# A nanobody against a DUF4258 domain-containing protein

The target, a DUF4258 domain-containing protein from Betaproteobacteria: MGMPNQPLPFKLNDVNLLRLIREAAADTARVFITKHAKQRMRERKITPTQVHDCLRRGNVSEPAHATAKGDWQCSITWRNAGDEITVVTVLMRDENGDWVVVVTVF

The starting nanobody: QVQLQESGGGLVQPGGSLRLSCAASGSIDDFDISGWYRQPPGKQREWVATILDTGNIFYADSVKGRFAISRDNAKNTVYLQMNDLKPEDTAVYYCNALKRGEYSWGQGTQVTVSS

The predicted pose of the binder on its target:
């Protein structure tokens, strides 16, 4: 992992990262799903509604860590009615607020 | 493993333009996140611009309206067009990319804006 120069302004643990992700994901305009993640969704028959529900209601299943870019990444898993999905997210922060980027799904 | 190489830096007068290139050793079709950072002399590396595979683009306030990030999948290259350059844009510029949960970084290219 490289040496990022601009991490988010706070140390983030799983609890704080999950809170920020849930706050950002409350507004669907703040959630971007990558082309790769959309392809994975089609392959696994995962809907955008399931992804948004996972972001809002799921729990961290892979610990938070700072990426080389200075963003925070974690995996969030949500289990509903026997189905389980995992969403790999990156939390981005700019001057306008926080954004959630879904980079892949399982 | 994808290797990234920046080029296009140099010495330019204030108000000038440069185009930085970030050439990948392989396909960039599956770069989920690509971006540019810079490290000014004596300062910490700072974020400049990001482009997602969806086409969404983000810029730092200091470069909005002057810089443009883009990518050309056919050439496996990410670009940073820098216009109206100012002395405070002087820095080593780095590109990076996220592919399947793994970041790669280039070694950097020097941009110097001076009269």
């Amino acid at each position: 992992m490289g040496m990022p120069n601009q991490p988010l302004p706070f140390k983030l643990n799983d609890v704080n990262l999950l809170r920020l992700i849930r706050e950002a994901a409350a507004d669907t305009a703040r959630v971007f799903i990558t082309k790769h993640a959309k392809q994975r969704m089609r392959e696994r028959k995962i809907t955008p509604t399931q992804v948004h529900d996972c972001l809002r209601r799921g729990n961290v299943s892979e610990p938070a860590h700072a990426t080389a870019k200075g963003d925070w990444q974690c995996s969030i898993t949500w289990r509903n009615a026997g189905d389980e999905i995992t969403v790999v997210t990156v939390l981005m922060r700019d001057e306008n607020g926080d954004w959630v980027v879904v980079v892949t799904v399982f | 493993q994808v290797q990234l190489q920046e080029s296009g830096g140099g010495l330019v007068q204030p108000g000038g333009s440069l185009r930085l290139s970030c050439a990948a050793s392989g396909s960039i079709d599956d770069f989920d996140i690509s971006g540019w950072y810079r490290q000014p002399p004596g300062k910490q590396r700072e974020w400049v611009a990001t482009i997602l595979d969806t086409g969404n683009i983000f810029y730092a306030d200091s470069v909005k309206g002057r810089f443009a990030i883009s990518r050309d999948n056919a050439k496996n290259t990410v670009y940073l067009q820098m216009n109206d350059l100012k002395p405070e844009d002087t820095a080593v510029y780095y590109c990076n990319a996220l592919k399947r949960g793994e970041y790669s970084w280039g070694q950097g290219t020097q941009v110097t804006v001076s009269s």

The site centred on a largely nonpolar patch of the target's strands, including Phe32, Val90, Met92, Trp99 and Val101, which the nanobody covered with Ile33 of CDR1 and Thr50, Leu52 and Phe58 of CDR2. At one edge, CDR2 also met the target's Thr34 and Lys35, where a helix begins. CDR3 and the framework reached the target loops carrying Lys69 and Glu95.

Residues are numbered sequentially along each chain, not by an antibody scheme. All structures and outcomes here came from computational prediction, and real binding may differ.

## Trial 1. Ile33Asp/Thr54Leu

Ile33Asp/Thr54Leu ranked lower than the starting design. In CDR1, Ile33 had rested on the target's Val90 and Met92, and in CDR2, Thr54 had touched the target's Thr34. The variant could not be placed reliably. Burying a carboxylate among nonpolar groups is costly and may have been responsible, although neither mutation was tested alone.

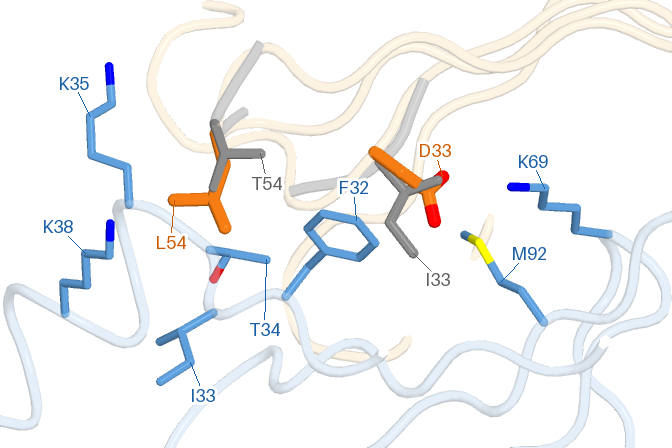
Ile33Asp/Thr54Leu near the target's Thr34, Lys35 and Met92, with old side chains gray, new ones orange and target residues blue. In every panel, a dashed line is a polar contact in that particular model; the description keeps to bonds found in a majority of the models.

## Trial 2. Ile33Leu/Lys99Tyr

Ile33Leu/Lys99Tyr ranked about level with the starting design, which remained the running best. Leucine preserved the size and nonpolar character of the side chain facing the target's Val90 and Met92, while Lys99 in CDR3 had no consistent contact to lose. The variant's position was uncertain, however, so the tie said little about fit.

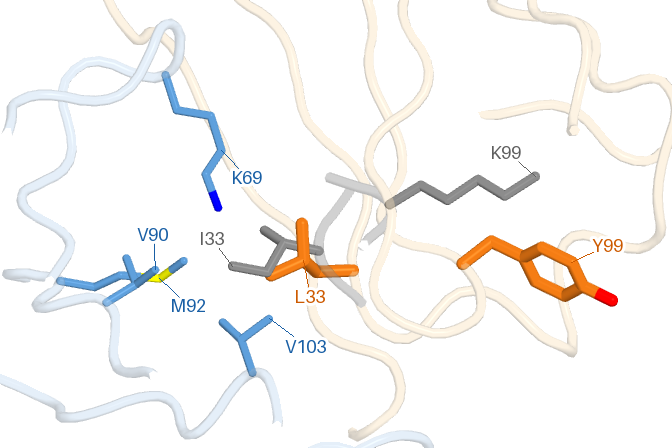
Ile33Leu/Lys99Tyr with the target's Lys69, Val90, Met92 and Val103.

## Trial 3. Ile33Thr/Leu52Phe/Phe58Leu

With Ile33Thr/Leu52Phe/Phe58Leu, the design ranked lower. All three positions faced the nonpolar patch: besides Ile33, Leu52 had lain against the target's Phe32 and Val101, and Phe58 against its Phe32 and Trp99. No dependable arrangement emerged. Adding polarity and redistributing bulk may have spoiled the fit, but the effects could not be separated.

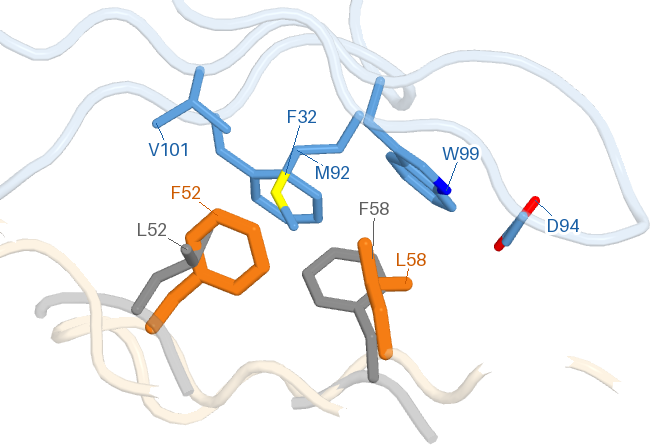
Leu52Phe/Phe58Leu beside the target's Phe32, Trp99 and Val101.

## Trial 4. Leu52Gly/Gly101Pro

Leu52Gly/Gly101Pro also ranked lower, and its placement was unresolved. Glycine removed the CDR2 side chain that had covered the target's Phe32 and Val101, plausibly leaving a cavity. The nanobody's Gly101 had only grazed the target's Gln73, but proline restricts the backbone and might have distorted CDR3.

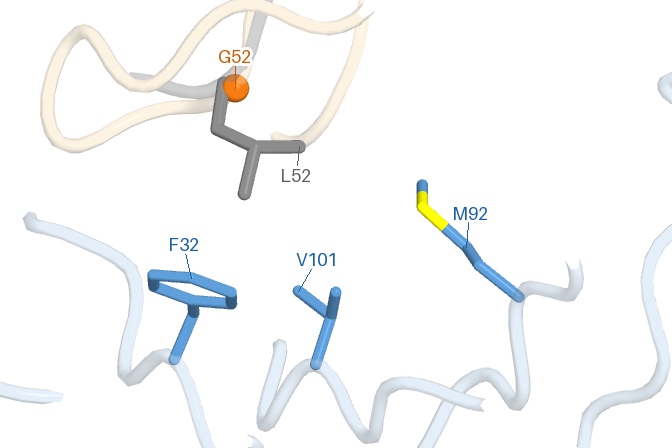
Leu52Gly beside the target's Phe32, Met92 and Val101.

## Trial 5. Asn56Tyr/Leu98Ile/Tyr103Asp

The combination Asn56Tyr/Leu98Ile/Tyr103Asp ranked below the running best. Asn56 in CDR2 had leaned on the target's Phe32. In CDR3, Leu98 had skimmed the target's Val90 and Val103, and Tyr103 had lain against its Thr67 and Lys69. Losing that broad aromatic ring may have mattered, but without a reliable model of the complex, the cause stayed open.

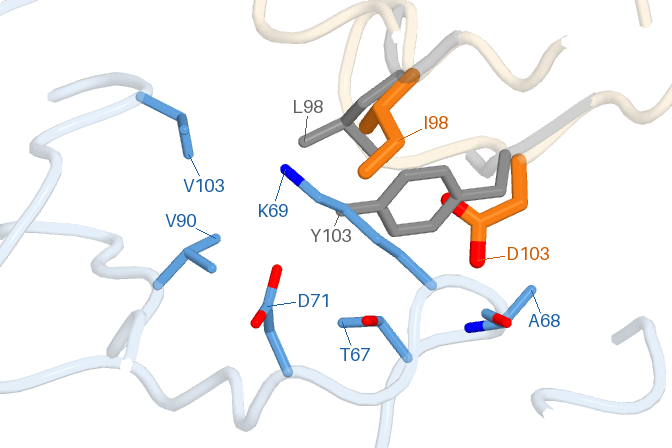
Tyr103Asp/Leu98Ile with the target's Thr67, Lys69, Val90 and Val103.

## Trial 6. Leu52Asp/Leu98Met

Leu52Asp/Leu98Met ranked lower and gave no trustworthy binding geometry. Methionine was a mild substitution at a lightly engaged CDR3 position. Aspartate was the likelier cause, because the target's Phe32 and Val101, which had cradled Leu52, offer nothing to replace the water that a charged group sheds on burial.

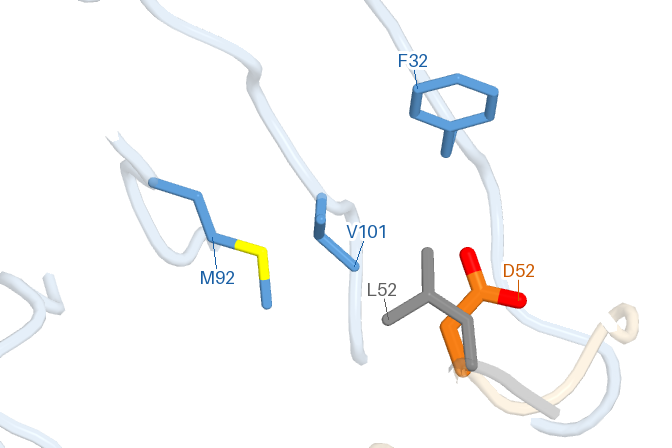
Leu52Asp facing the target's Phe32, Met92 and Val101.

## Trial 7. Phe58Tyr

On its own, Phe58Tyr ranked lower. The original CDR2 ring had packed against the target's Phe32 and Trp99, and adding one hydroxyl left the nanobody without a well-defined position. That group may have lacked room or a hydrogen-bonding partner.

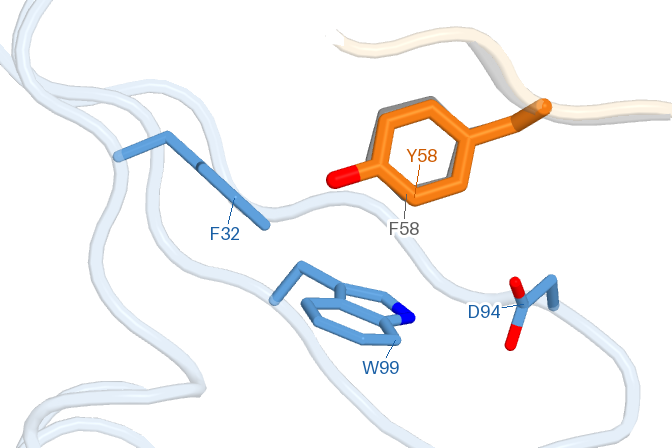
Phe58Tyr near the target's Phe32, Asp94 and Trp99.

## Trial 8. Asp32Glu

Asp32Glu ranked higher and became the running best. In CDR1, aspartate had only brushed the target's Thr34, His36 and Val103, whereas glutamate settled against Thr34 and His36. The extra methylene probably supplied the reach needed at this polar edge while preserving the charge. Elsewhere, the backbone of framework Asp61 gained a hydrogen bond to the target's Glu95.

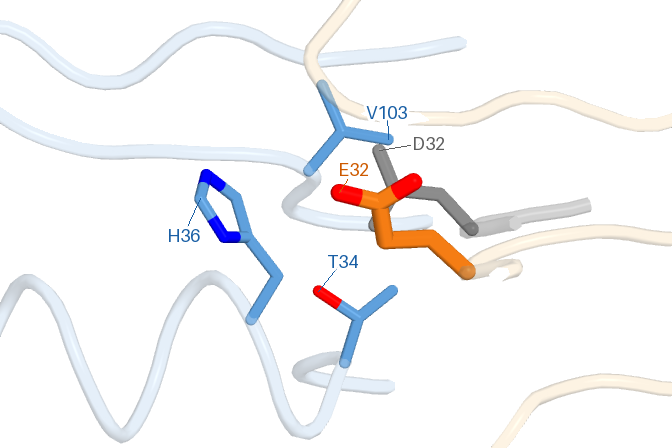
Asp32Glu with the target's Thr34, His36 and Val103.

## Trial 9. Glu32Tyr/Thr50Trp

Glu32Tyr/Thr50Trp ranked lower than the new running best. Glu32 had contacted the target's Thr34 and His36, and Thr50 in CDR2 now adjoined the target's Trp99. Two large rings may have crowded these spaces, though the variant was too poorly located to show it.

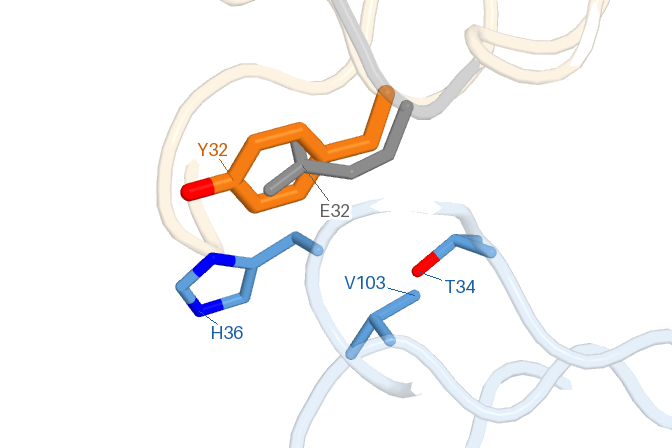
Glu32Tyr near the target's Thr34, His36 and Val103.

## Trial 10. Tyr59His/Gly101Arg

Tyr59His/Gly101Arg ranked higher, and both mutations were carried forward alongside Glu32. In CDR2, Tyr59 had just reached the target's Glu95, and histidine made no lasting contact. In CDR3, Gly101 had been disengaged, but arginine formed a salt bridge with the target's Glu62 and packed against its Val88. The nanobody's Ile33 also gained contact with the target's Val103.

Arginine's long stem and charged tip suit a nonpolar surface bordered by an acid. This was a plausible source of the gain, although the mutation was not isolated.

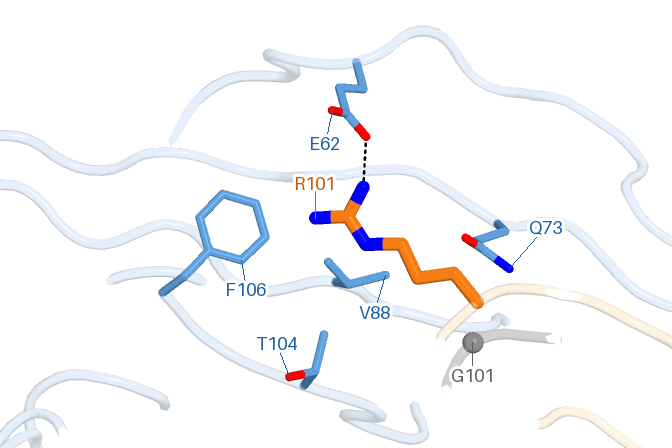
Gly101Arg with the target's Glu62, Val88 and Phe106.

## Trial 11. Ile33Phe

Ile33Phe ranked far lower. By this stage, the CDR1 isoleucine sat among the target's Val90, Val101 and Val103. Phenylalanine kept two of these partners but lost Val101, and a new hydrogen bond from framework Tyr37 to the target's Asp71 did not compensate. A large, flat ring apparently fitted the valines less well than a compact aliphatic group.

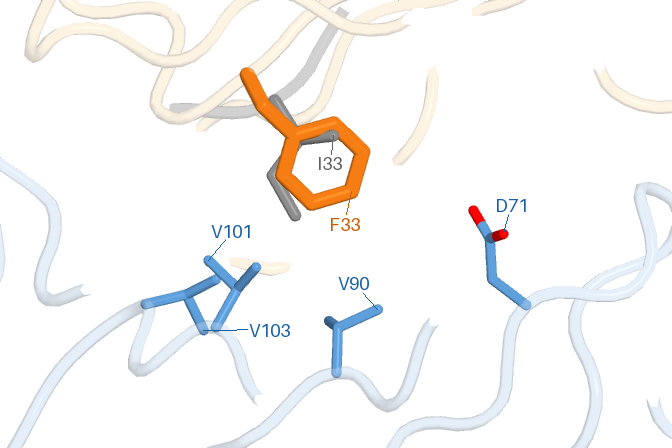
Ile33Phe among the target's Val90, Val101 and Val103.

## Trial 12. Glu32Trp/Thr50Val/Asn56Ser

The variant Glu32Trp/Thr50Val/Asn56Ser ranked lower. In CDR1, tryptophan kept the target's His36 and exchanged its Thr34 for Val103 and Thr104. In CDR2, valine firmed up a faint contact with the target's Met92, but the shorter serine no longer reached the target's Phe32. The nanobody's Leu52 lost that ring too, while its Tyr37 gained a hydrogen bond to the target's Asp71. Uncovering the phenylalanine may have outweighed these additions.

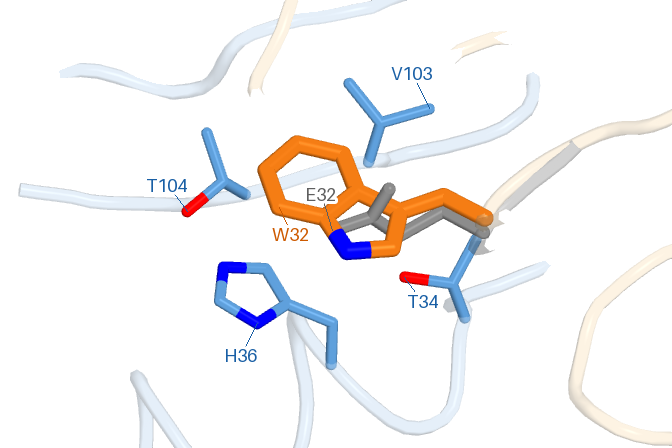
Glu32Trp beside the target's Thr34, His36, Val103 and Thr104.

## Trial 13. Asp53Thr

The single mutation Asp53Thr ranked far lower, with no credible placement on the target. In CDR2, Asp53 had packed against the target's Thr34 and Lys35 and hydrogen-bonded to the backbone of Lys35 and His36. Exposed backbone amides at the start of a helix are natural partners for a carboxylate, and neutral threonine presumably could not reproduce that interaction.

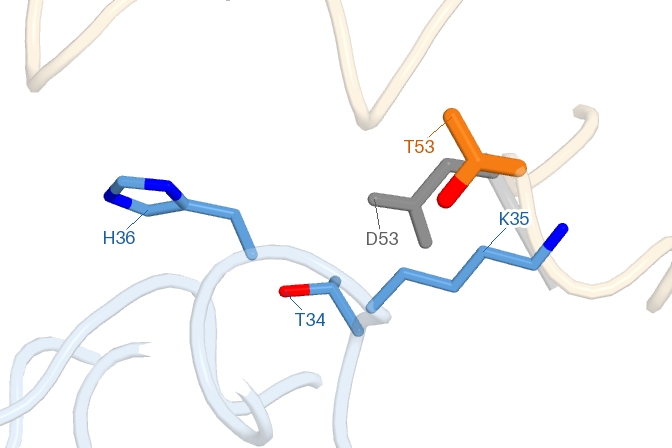
Asp53Thr at the target's Thr34, Lys35 and His36.

## Trial 14. Asp53Tyr/Phe58Leu/Tyr103Leu

Asp53Tyr/Phe58Leu/Tyr103Leu ranked lower. The new CDR2 tyrosine lay against the target's Phe32, Thr34 and Lys35 but made none of aspartate's hydrogen bonds. Leu58 retained the target's Trp99 and lost its Phe32. In CDR3, Leu103 merely packed on the target's Asp71, where tyrosine had made a hydrogen bond while also touching the target's Thr67.

The nanobody shifted: its Glu32 took over hydrogen bonding to the backbone of the target's Lys35 and His36, and its Ile33 left the target's Val90 and Val103. The helix thus seemed to recruit another carboxylate, possibly at the expense of central packing.

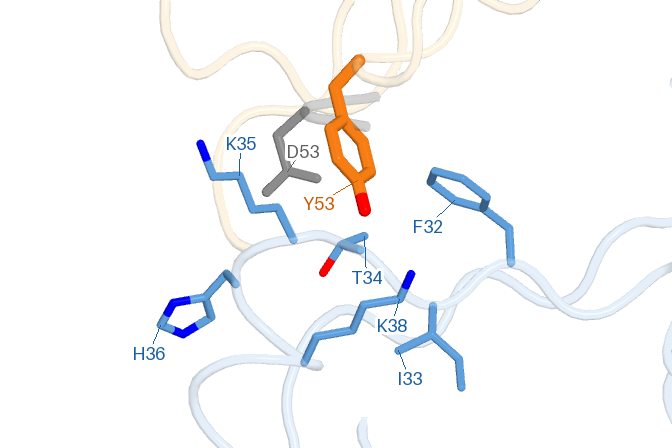
Asp53Tyr with the target's Phe32, Thr34, Lys35 and His36.

## Trial 15. Leu52Asn

Leu52Asn ranked far below the running best, and the model could not settle on a complex. Asparagine resembles leucine in outline but presents a polar amide to the target's Phe32 and Val101. The result suggested that this CDR2 position needed nonpolar character, and that even uncharged polarity was costly.

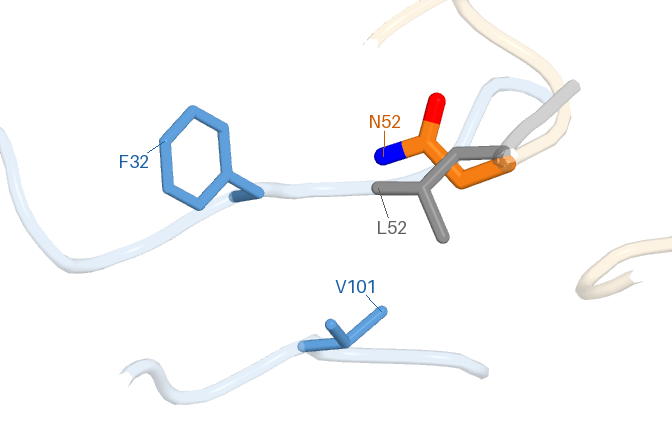
Leu52Asn facing the target's Phe32 and Val101.

## Trial 16. Leu52Ile

Leu52Ile ranked lower. Isoleucine packed against the same target residues as leucine, Phe32 and Val101, so the contacts did not explain the difference. Branching nearer the backbone may have subtly worsened the fit in CDR2.

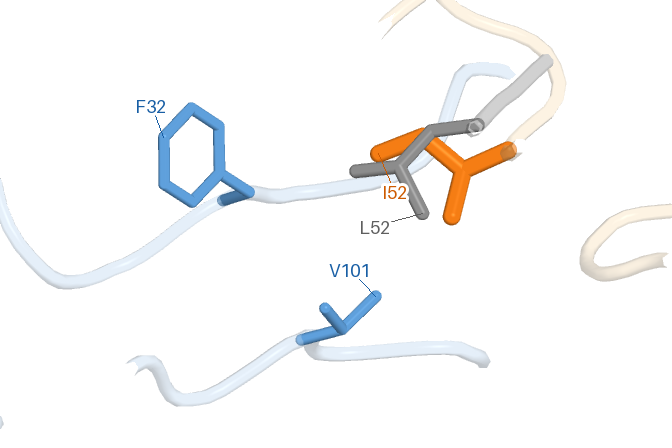
Leu52Ile against the target's Phe32 and Val101.

## Trial 17. Phe58Ile/Leu98Tyr/Tyr103Phe

Phe58Ile/Leu98Tyr/Tyr103Phe ranked far higher, and all three mutations were kept. In CDR2, isoleucine preserved the contacts with the target's Phe32 and Trp99. In CDR3, Leu98 had packed only on the target's Val103, whereas tyrosine also covered its Val90 and Gln73 and hydrogen-bonded to the glutamine. Phe103 gave up the target's Thr67 and the hydrogen bond to its Asp71, and instead nestled against the target's His65, Asp71, Gln73 and Val90.

In the framework, Trp47 gained the target's Trp99, and the backbone of Asp61 hydrogen-bonded to the target's Asp94, although this brought like charges close. The nanobody's Glu32 lost the target's Thr34, and its Trp105 lost the target's Ala68. Broader coverage of the strands by two aromatic rings offered a likely explanation, but no single mutation could be credited.

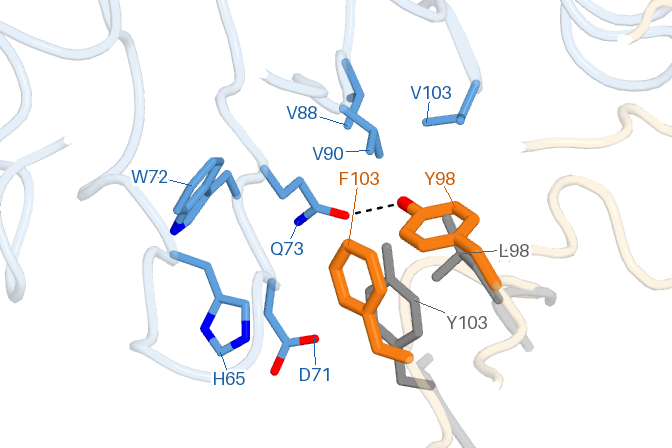
Tyr103Phe/Leu98Tyr with the target's His65, Asp71, Gln73, Val90 and Val103.

## The resulting design

The best design overall carried Asp32Glu/Phe58Ile/Tyr59His/Leu98Tyr/Gly101Arg/Tyr103Phe. It ranked far higher than the start, and its interface was predicted with confidence.

Its sequence: QVQLQESGGGLVQPGGSLRLSCAASGSIDDFEISGWYRQPPGKQREWVATILDTGNIIHADSVKGRFAISRDNAKNTVYLQMNDLKPEDTAVYYCNAYKRREFSWGQGTQVTVSS

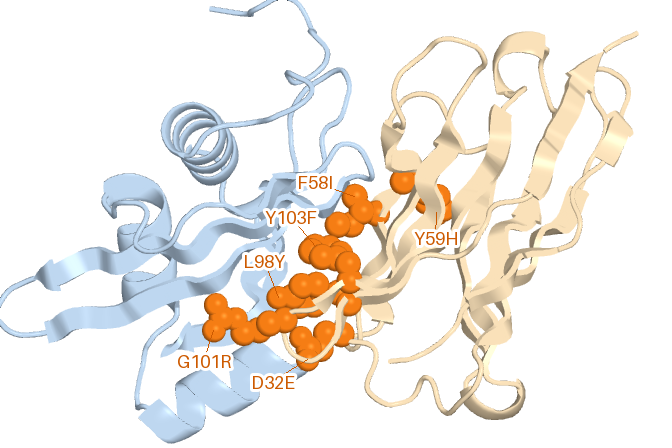
The whole final complex, with the target pale blue, the nanobody pale orange and side chains that differ from the start as orange spheres.

## What the target wants from a binder

The predictions favored closely fitted nonpolar side chains at the centre: nanobody Ile33 on the target's Val90, Val101 and Val103, Leu52 on its Phe32 and Val101, and Ile58 on its Phe32 and Trp99. In CDR3, they favored aromatic Tyr98 and Phe103 over the target's Gln73 and Val90, though only as a set with Ile58.

At the rim, the preferred groups were polar and matched to their partners. Nanobody Asp53 engaged the backbone of the target's Lys35 and His36, Glu32 reached the target's His36, and Arg101, introduced together with His59, paired with the target's Glu62.

The clearest changes to avoid in the nanobody were phenylalanine at 33, a polar group or altered branching at 52, loss of the carboxylate at 53, and tyrosine at 58. Even conservative substitutions could rank lower, so the predictions favored preserving the shape of the core while extending contacts around it.